# Nanobody mutations against a TraR/DksA family regulator

The target is a TraR/DksA family transcriptional regulator from Gammaproteobacteria.

Target sequence: MTLYEDIKRQLQAKQMELEQRLSRLKRDAVKPTSRDWSEQAQERENDEVVDALGNETLSELIKVQRALTRIDNEEYLFCSHCGQEIAPARLKVMPYTDLCIQCAEQLSG

Starting nanobody, numbered sequentially along the chain: QVQLVESGGGSVQPGESLRLSCQASGRLSDINASAWYRQAPGKQRELVARIISGDREFYGDSAWGRFTISRDNTRNTVYLQMTSLNVEDTAVYYCNGFERERGRPFDYERYWGRGTQVTVSS

A model of the two together, with the target as the first chain:
């Protein structure tokens, strides 16, 4: 059993959830356009909301995928900027993070 | 049981070099012996260098440009090559490693060596 099995399983489940959500959002975005101008205006507003949700979902998916890669490379525990150990409590609350608290504060400005 | 043993410390003059070694002993499937720390008198312990996955190296501000961490997997040994030593490098140097956790991602045992003294004086 590799070292990161529990957190890896949680991230893999999250990856699947986000992929399914993104797939549903894409299906909704291709619905046929109504010929009624009033309905077209409503459909365009809904399409903008779906596009925004898709972008947010994709952004989170990228973070989850990066975290999984770091686990596979045995880098997950260590800050990608300074090499210090990332506190376990921080990883439990922010499983996508790759920075210790000090570097996160310095780089985020 | 796992034990980390440092060697290679000693007394040198400013500008000279030393190479520290850290070897893991005892049984184990996977020790990630991967870092050097140091503690000077009256100061807190600080990270000097870390090597992860055998290819990513990190250096503390005090070590950057002068020290090199490396690993020899055939000898199960991690090294710290120190060059251009100065008086401020005087400290006890500690090897640090992690045992890979099995089934529990955040309950790592951390292993520390006893330390090896490095003294730089003119």
């Amino acid at each position: 059993m590799t070292l990161y099995e529990d957190i890896k399983r949680q991230l893999q489940a999250k990856q699947m959830e986000l992929e399914q959500r993104l797939s549903r959002l894409k299906r909704d975005a291709v619905k046929p356009t109504s010929r009624d101008w009033s309905e077209q205006a409503q459909e365009r507003e809904n399409d903008e909301v779906v596009d925004a949700l898709g972008n947010e979902t994709l952004s989170e998916l990228i973070k989850v995928q990066r975290a999984l890669t770091r686990i596979d490379n045995e880098e997950y525990l260590f800050c990608s900027h300074c090499g210090q150990e990332i506190a376990p409590a921080r990883l439990k609350v922010m499983p996508y993070t790759d920075l210790c608290i000090q570097c996160a504060e310095q780089l985020s400005g | 049981q796992v034990q980390l043993v440092e060697s290679g410390g000693g007394s040198v003059q400013p500008g000279e070099s030393l190479r520290l070694s850290c070897q893991a002993s005892g049984r184990l499937s996977d020790i990630n012996a991967s870092a050097w720390y140091r503690q000077a008198p009256g100061k807190q312990r600080e990270l000097v260098a870390r090597i992860i996955s055998g290819d990513r190296e990190f250096y503390g501000d005090s070590a950057w440009g002068r020290f090199t961490i490396s690993r020899d997997n055939t000898r199960n040994t991690v090294y710290l090559q120190m060059t251009s030593l100065n008086v401020e490098d005087t400290a006890v140097y500690y090897c640090n490693g992690f045992e890979r956790e099995r089934g529990r991602p955040f309950d790592y045992e951390r292993y520390w060596g006893r330390g090896t003294q490095v003294t730089v004086s003119s």

Every structure and outcome here is a computed prediction, and nothing rests on measured binding.

## 1. Phe58Asn/Gly103Ala

The binder's Phe58, in CDR2, lies against target residues Ser80 through Gly83, while Gly103 in CDR3 makes no lasting contact. Is this variant predicted to be the better binder?

No, it is predicted to be far worse, with no reliable pose. Asparagine probably cannot replace the ring's broad surface, although alanine could also restrict the loop.

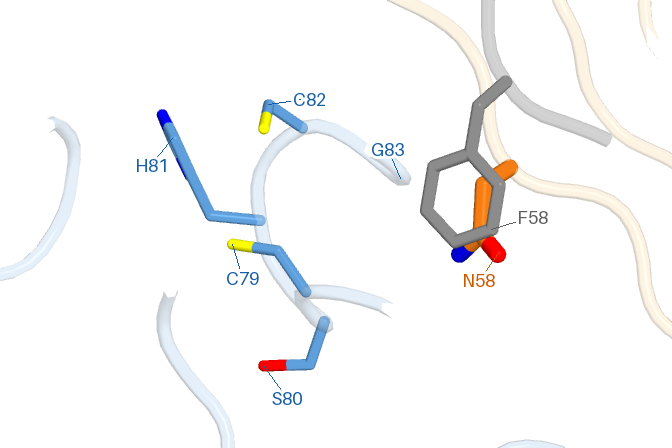
Phe58Asn beside target Cys79 through Gly83, with the old side chain gray, the new one orange and target residues blue. Each close-up shows one of several predicted models, with close polar atoms joined by dashes; only those that persist from model to model count as bonds in the text.

## 2. Phe58Ser/Phe98Lys

Phe58 is mutated along with Phe98 in CDR3, which touches target Phe78 and Glu85. Would the variant be expected to bind better or worse than the parent sequence?

Far worse, and it cannot be placed confidently. Two aromatic contacts give way to polar side chains, likely a poor match for target Phe78 and its neighbors.

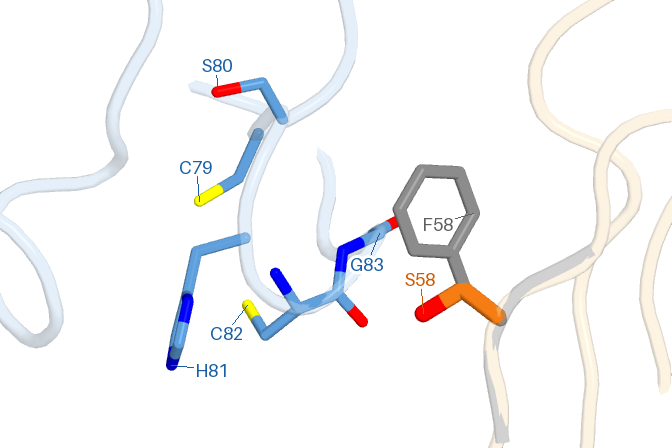
Phe58Ser beside target Cys79 through Gly83.

## 3. Asn32Ile/Arg102Ser

Neither Asn32 in CDR1 nor Arg102 in CDR3 touches the target consistently. Do these mutations raise, lower or preserve predicted binding?

They raise it, and the variant becomes the parent sequence. Ile32 rests against target Glu74, while Ser102 stays uninvolved. The added nonpolar surface may help, even though binder Arg56 loses its salt bridge to target Glu75.

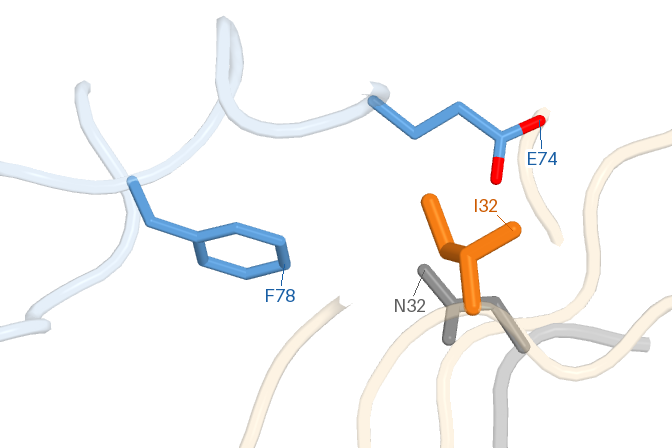
Asn32Ile beside target Glu74 and Phe78.

## 4. Phe98Val/Phe106Leu

In CDR3, Phe98 now touches target Leu77, Phe78 and Glu85, and Phe106 touches target Tyr4. How is the computed favorability of binding affected?

It goes up, and both mutations are kept. Val98 retains only target Phe78, but Leu106 nestles among target Tyr4, Glu5, Lys8 and Ile71, its backbone hydrogen-bonding to Thr2. The smaller side chains may let CDR3 settle against the target's helices.

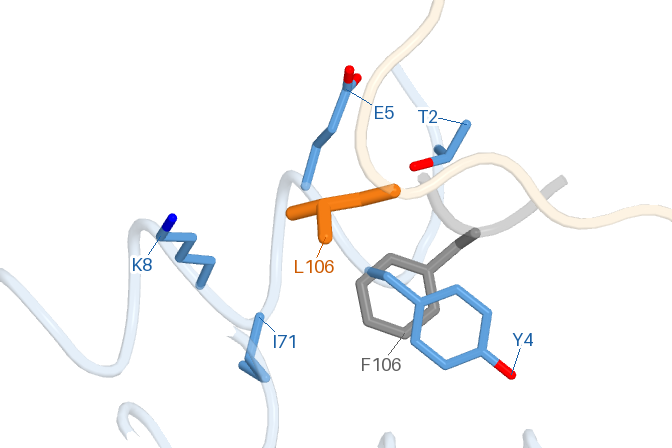
Phe106Leu among target Thr2, Tyr4, Glu5, Lys8 and Ile71.

## 5. Glu57Ile/Arg110Asp

Glu57 in CDR2 has no stable target contact, while Arg110 in CDR3 forms a salt bridge with target Glu85. Does the variant gain or lose predicted affinity?

It loses affinity. Ile57 finds no partner, and Asp110 puts a negative charge near target Glu85. Repulsion plausibly explains why the pose shifts, with binder Leu106 losing target Thr2 and Tyr4.

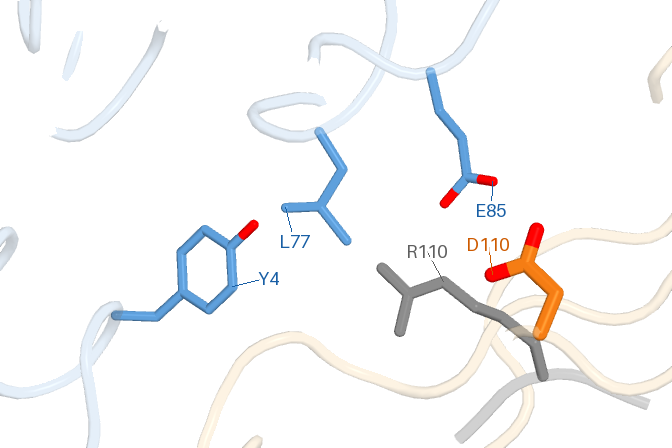
Arg110Asp near target Tyr4, Leu77 and Glu85.

## 6. Arg50Ile/Tyr108Arg

Arg50 in CDR2 leans on target Phe78 and hydrogen-bonds to the Gly83 backbone. Tyr108 in CDR3 touches target Tyr4 and Leu77 and hydrogen-bonds to Glu74. What is the predicted binding verdict?

Strongly unfavorable, with no dependable pose. Isoleucine's side chain cannot hydrogen-bond, and arginine may fit poorly against the target's nonpolar Leu77.

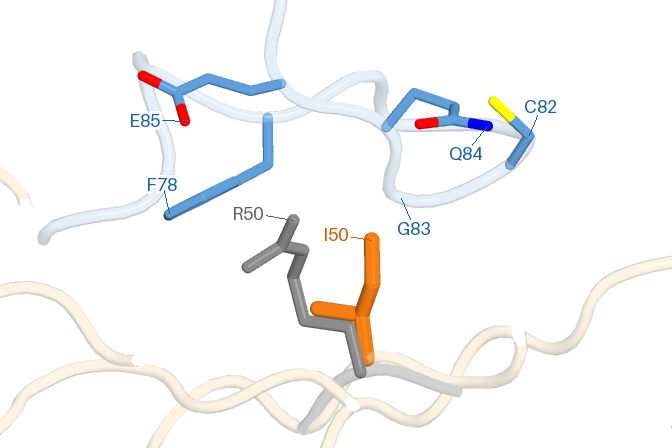
Arg50Ile near target Phe78, Gly83 and Glu85.

## 7. Ile32Arg/Phe58Asn

Ile32 touches target Glu74, and Phe58 covers target Ser80 through Gly83. Is this variant predicted to be the better binder?

No, it is predicted to be far worse, and its placement is uncertain. Arginine might in principle pair with target Glu74, but this second setback involving Asn58 suggests the missing ring matters more.

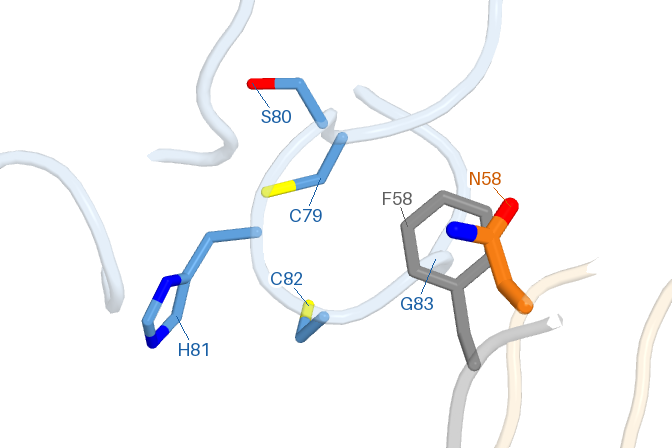
Phe58Asn beside target Cys79 through Gly83.

## 8. Ile52Leu/Pro105Ser

Ile52 in CDR2 sits against target Glu75 and Phe78, while Pro105 in CDR3 grazes target Glu5. Would the variant be expected to bind better or worse than the parent sequence?

Better, so it becomes the new parent sequence. Leu52 keeps the same partners, and Ser105 brushes target Thr2 and Glu5. Binder Leu106 gains a backbone hydrogen bond to target Glu5, perhaps because removing proline frees the neighboring backbone.

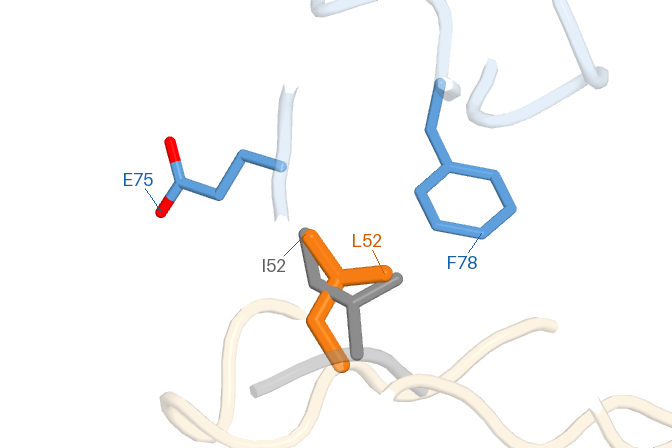
Ile52Leu beside target Glu75 and Phe78.

## 9. Arg50Gln/Tyr108Ile

Arg50 engages target Phe78 and Gly83, and Tyr108 rests on target Tyr4 and Leu77. Do these mutations raise, lower or preserve predicted binding?

They lower it sharply. Gln50 keeps the bond to target Gly83 but leaves Phe78, and Ile108 trades target Tyr4 for Phe78 and Glu85. The binder shifts and loses both Leu106 backbone bonds, suggesting that the original side chains help position it.

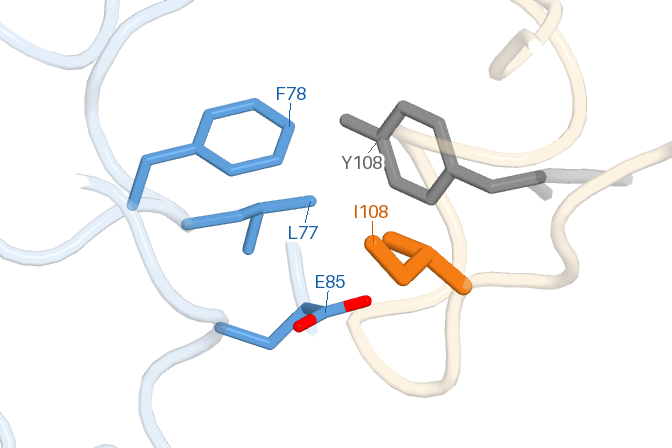
Tyr108Ile near target Leu77, Phe78 and Glu85.

## 10. Ile32Tyr/Phe58Leu

Ile32 now touches target Glu74 and Phe78, and Phe58 spans target Ser80 through Gly83. How is the computed favorability of binding affected?

It falls steeply. Tyr32 adds contact with target Leu77 and a hydrogen bond to the Glu74 backbone, but Leu58 reaches only target Gly83. The pose moves, breaking Leu106's backbone bonds. Position 58 seems to need a flat ring, though tyrosine's bulk may contribute.

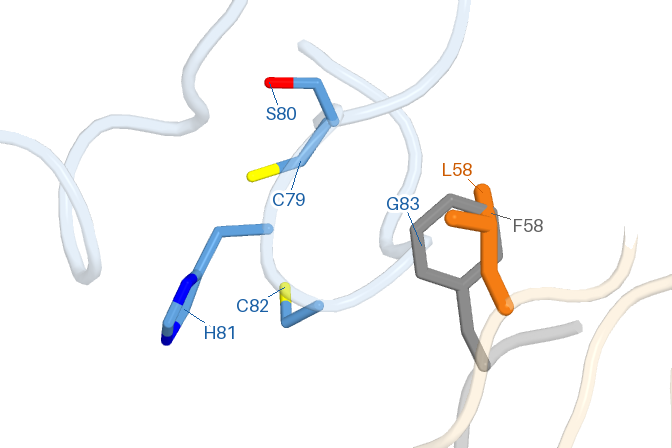
Phe58Leu beside target Cys79 through Gly83.

## 11. Ile32Leu/Tyr108Phe

Ile32 contacts target Glu74 and Phe78, while Tyr108 contacts target Tyr4 and Leu77. Does the variant gain or lose predicted affinity?

It loses affinity. Leu32 also reaches target Tyr4, while Phe108 exchanges it for Glu85. The binder moves, and Leu106 loses its backbone bonds and target Ile71. Isoleucine's branching or tyrosine's hydroxyl may help set the pose.

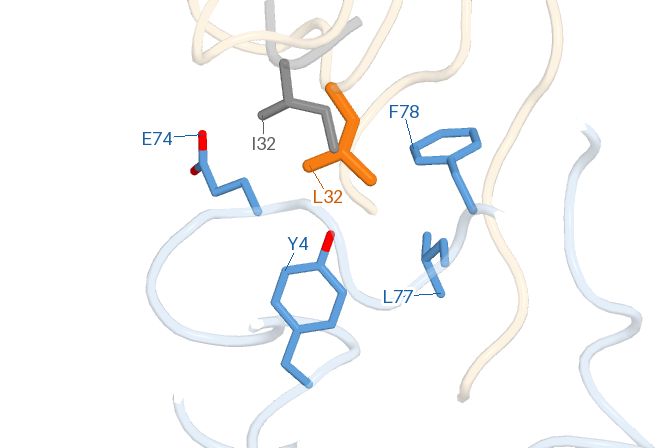
Ile32Leu near target Tyr4, Glu74, Leu77 and Phe78.

## 12. Arg100Lys/Arg110Lys

These CDR3 arginines form salt bridges, Arg100 with target Glu74 and Arg110 with target Glu85. What is the predicted binding verdict?

Unfavorable. Lys110 keeps its bridge, but Lys100 leaves target Glu74 and only skims Tyr4. Charge alone appears insufficient at position 100, where arginine's longer reach may matter.

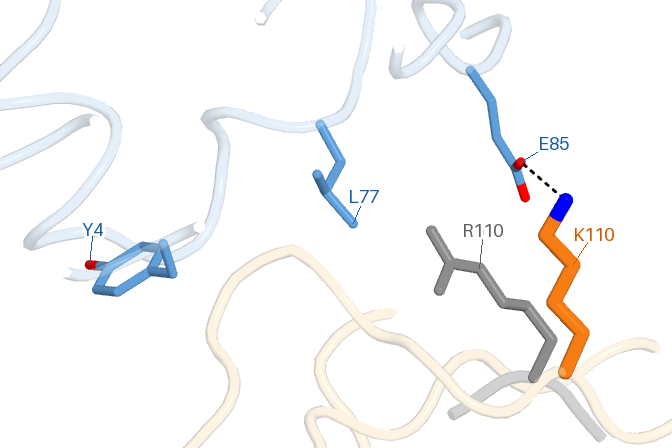
Arg110Lys near target Tyr4, Leu77 and Glu85.

## 13. Gly103Pro/Arg110Lys

Gly103 has no regular target partner, and Arg110 pairs with target Glu85. Is this variant predicted to be the better binder?

No, it is predicted to be worse. Lys110 still pairs with target Glu85 and Pro103 makes no stable contact, yet Leu106 loses both backbone bonds. Proline may distort the loop, although lysine could share responsibility.

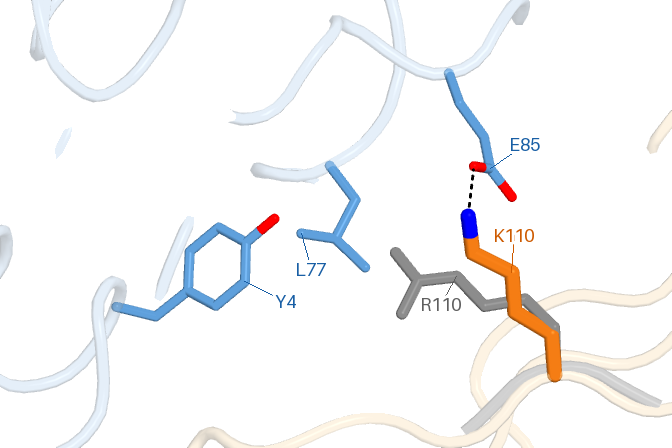
Arg110Lys near target Tyr4, Leu77 and Glu85.

## 14. Asp107Asn/Tyr108His

In CDR3, Asp107 touches target Thr2, and Tyr108 touches target Tyr4 and Leu77. Would the variant be expected to bind better or worse than the parent sequence?

Worse. His108 keeps both partners, but Asn107 lets go of the target, and Leu106 loses its backbone bonds and target Lys8. The lost charge or smaller ring may loosen this stretch.

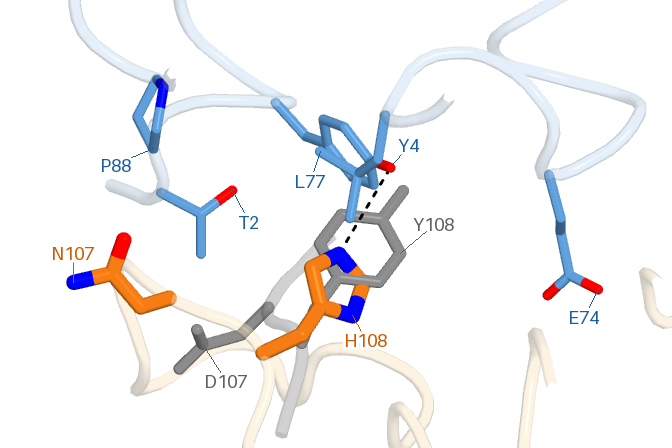
Asp107Asn/Tyr108His near target Thr2, Tyr4, Glu74 and Leu77.

## 15. Leu106Phe/Arg110Trp

Leu106 sits among target Tyr4, Glu5, Lys8 and Ile71, with backbone bonds to Thr2 and Glu5. Arg110 pairs with target Glu85. Do these mutations raise, lower or preserve predicted binding?

They roughly preserve it, and the parent sequence stays. Phe106 gives up target Ile71 and the Glu5 bond, while Trp110 lies against target Phe78 and Glu85. Tryptophan's broad surface may offset those losses and the missing salt bridge.

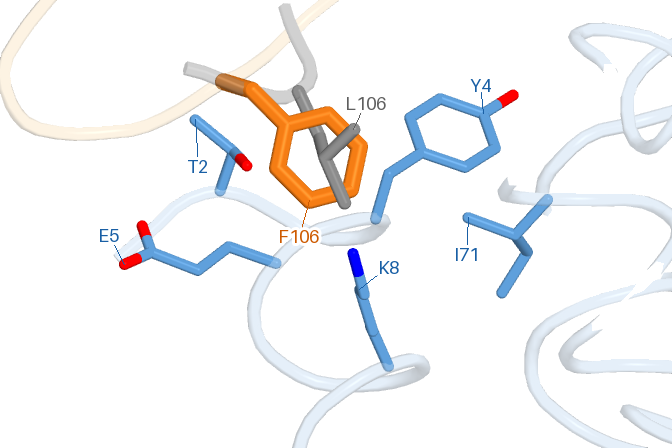
Leu106Phe among target Thr2, Tyr4, Glu5, Lys8 and Ile71.

## 16. Leu52Arg/Tyr108Trp

Leu52 lies against target Glu75 and Phe78, and Tyr108 against target Tyr4 and Leu77. How is the computed favorability of binding affected?

It drops greatly, and no trustworthy pose emerges. Both replacements are larger and may crowd the interface, outweighing any attraction between Arg52 and target Glu75.

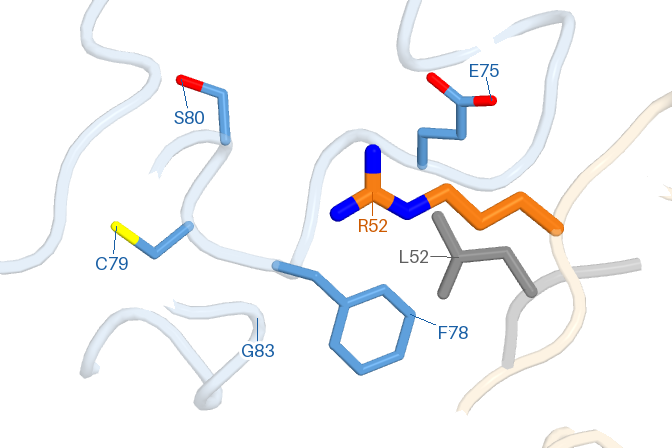
Leu52Arg near target Glu75, Phe78 and Ser80.

## 17. Leu52Met/Leu106Tyr

Leu52 touches target Glu75 and Phe78, while Leu106 rests on the target's helices, its backbone bonded to Thr2 and Glu5. Does the variant gain or lose predicted affinity?

It loses affinity. Met52 keeps the same partners. Tyr106 hydrogen-bonds to target Lys8 and still touches Tyr4 and Ile71, but forfeits both backbone bonds, perhaps because its bulk displaces the loop.

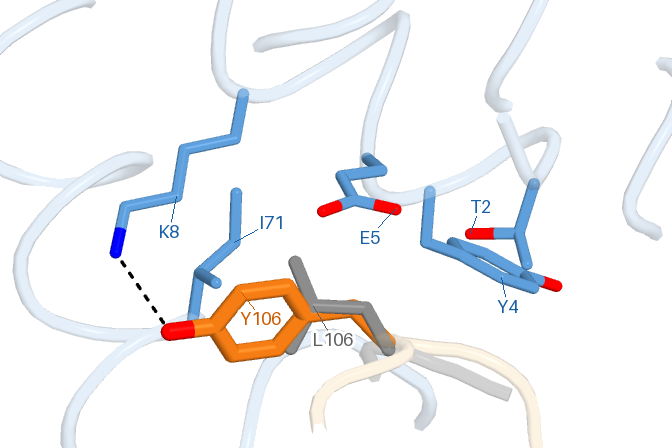
Leu106Tyr among target Thr2, Tyr4, Glu5, Lys8 and Ile71.

## What this target wants from a binder

The best design is variant 8, carrying Asn32Ile/Ile52Leu/Phe98Val/Arg102Ser/Pro105Ser/Phe106Leu. It has a confidently modelled interface and is predicted to bind far better than the starting nanobody.

Final sequence: QVQLVESGGGSVQPGESLRLSCQASGRLSDIIASAWYRQAPGKQRELVARILSGDREFYGDSAWGRFTISRDNTRNTVYLQMTSLNVEDTAVYYCNGVERESGRSLDYERYWGRGTQVTVSS

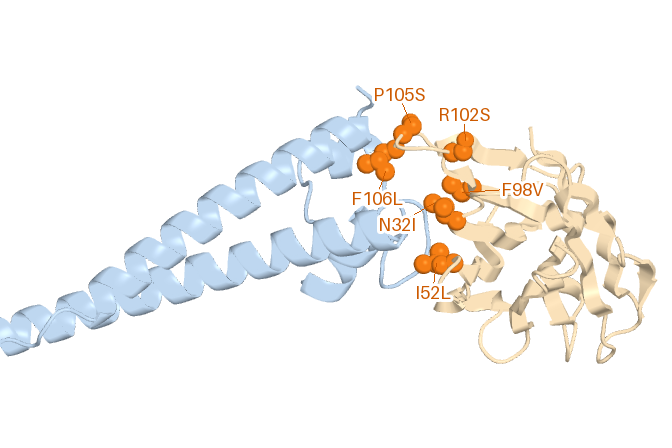
The final complex, with the target pale blue, the binder pale orange and side chains that differ from the start as orange spheres.

Because mutations came in pairs, individual preferences remain inferences. The predictions favor compact nonpolar side chains around target Phe78, supplied by binder Ile32, Leu52 and Val98. They also favor Phe58 across target Ser80 through Gly83, Arg50 reaching target Phe78 and the Gly83 backbone, and Tyr108 on target Tyr4 and Leu77. Every variant replacing any of these three fares worse.

At binder position 106, leucine appears to suit the target's helices while allowing backbone bonds to Thr2 and Glu5. Arginines at 100 and 110 complement target Glu74 and Glu85, although tryptophan at 110 is tolerated alongside Phe106.

The predictions argue against losing the ring at 58, placing negative charge at 110, enlarging 52 and 108 together, or disturbing the CDR3 backbone around Leu106.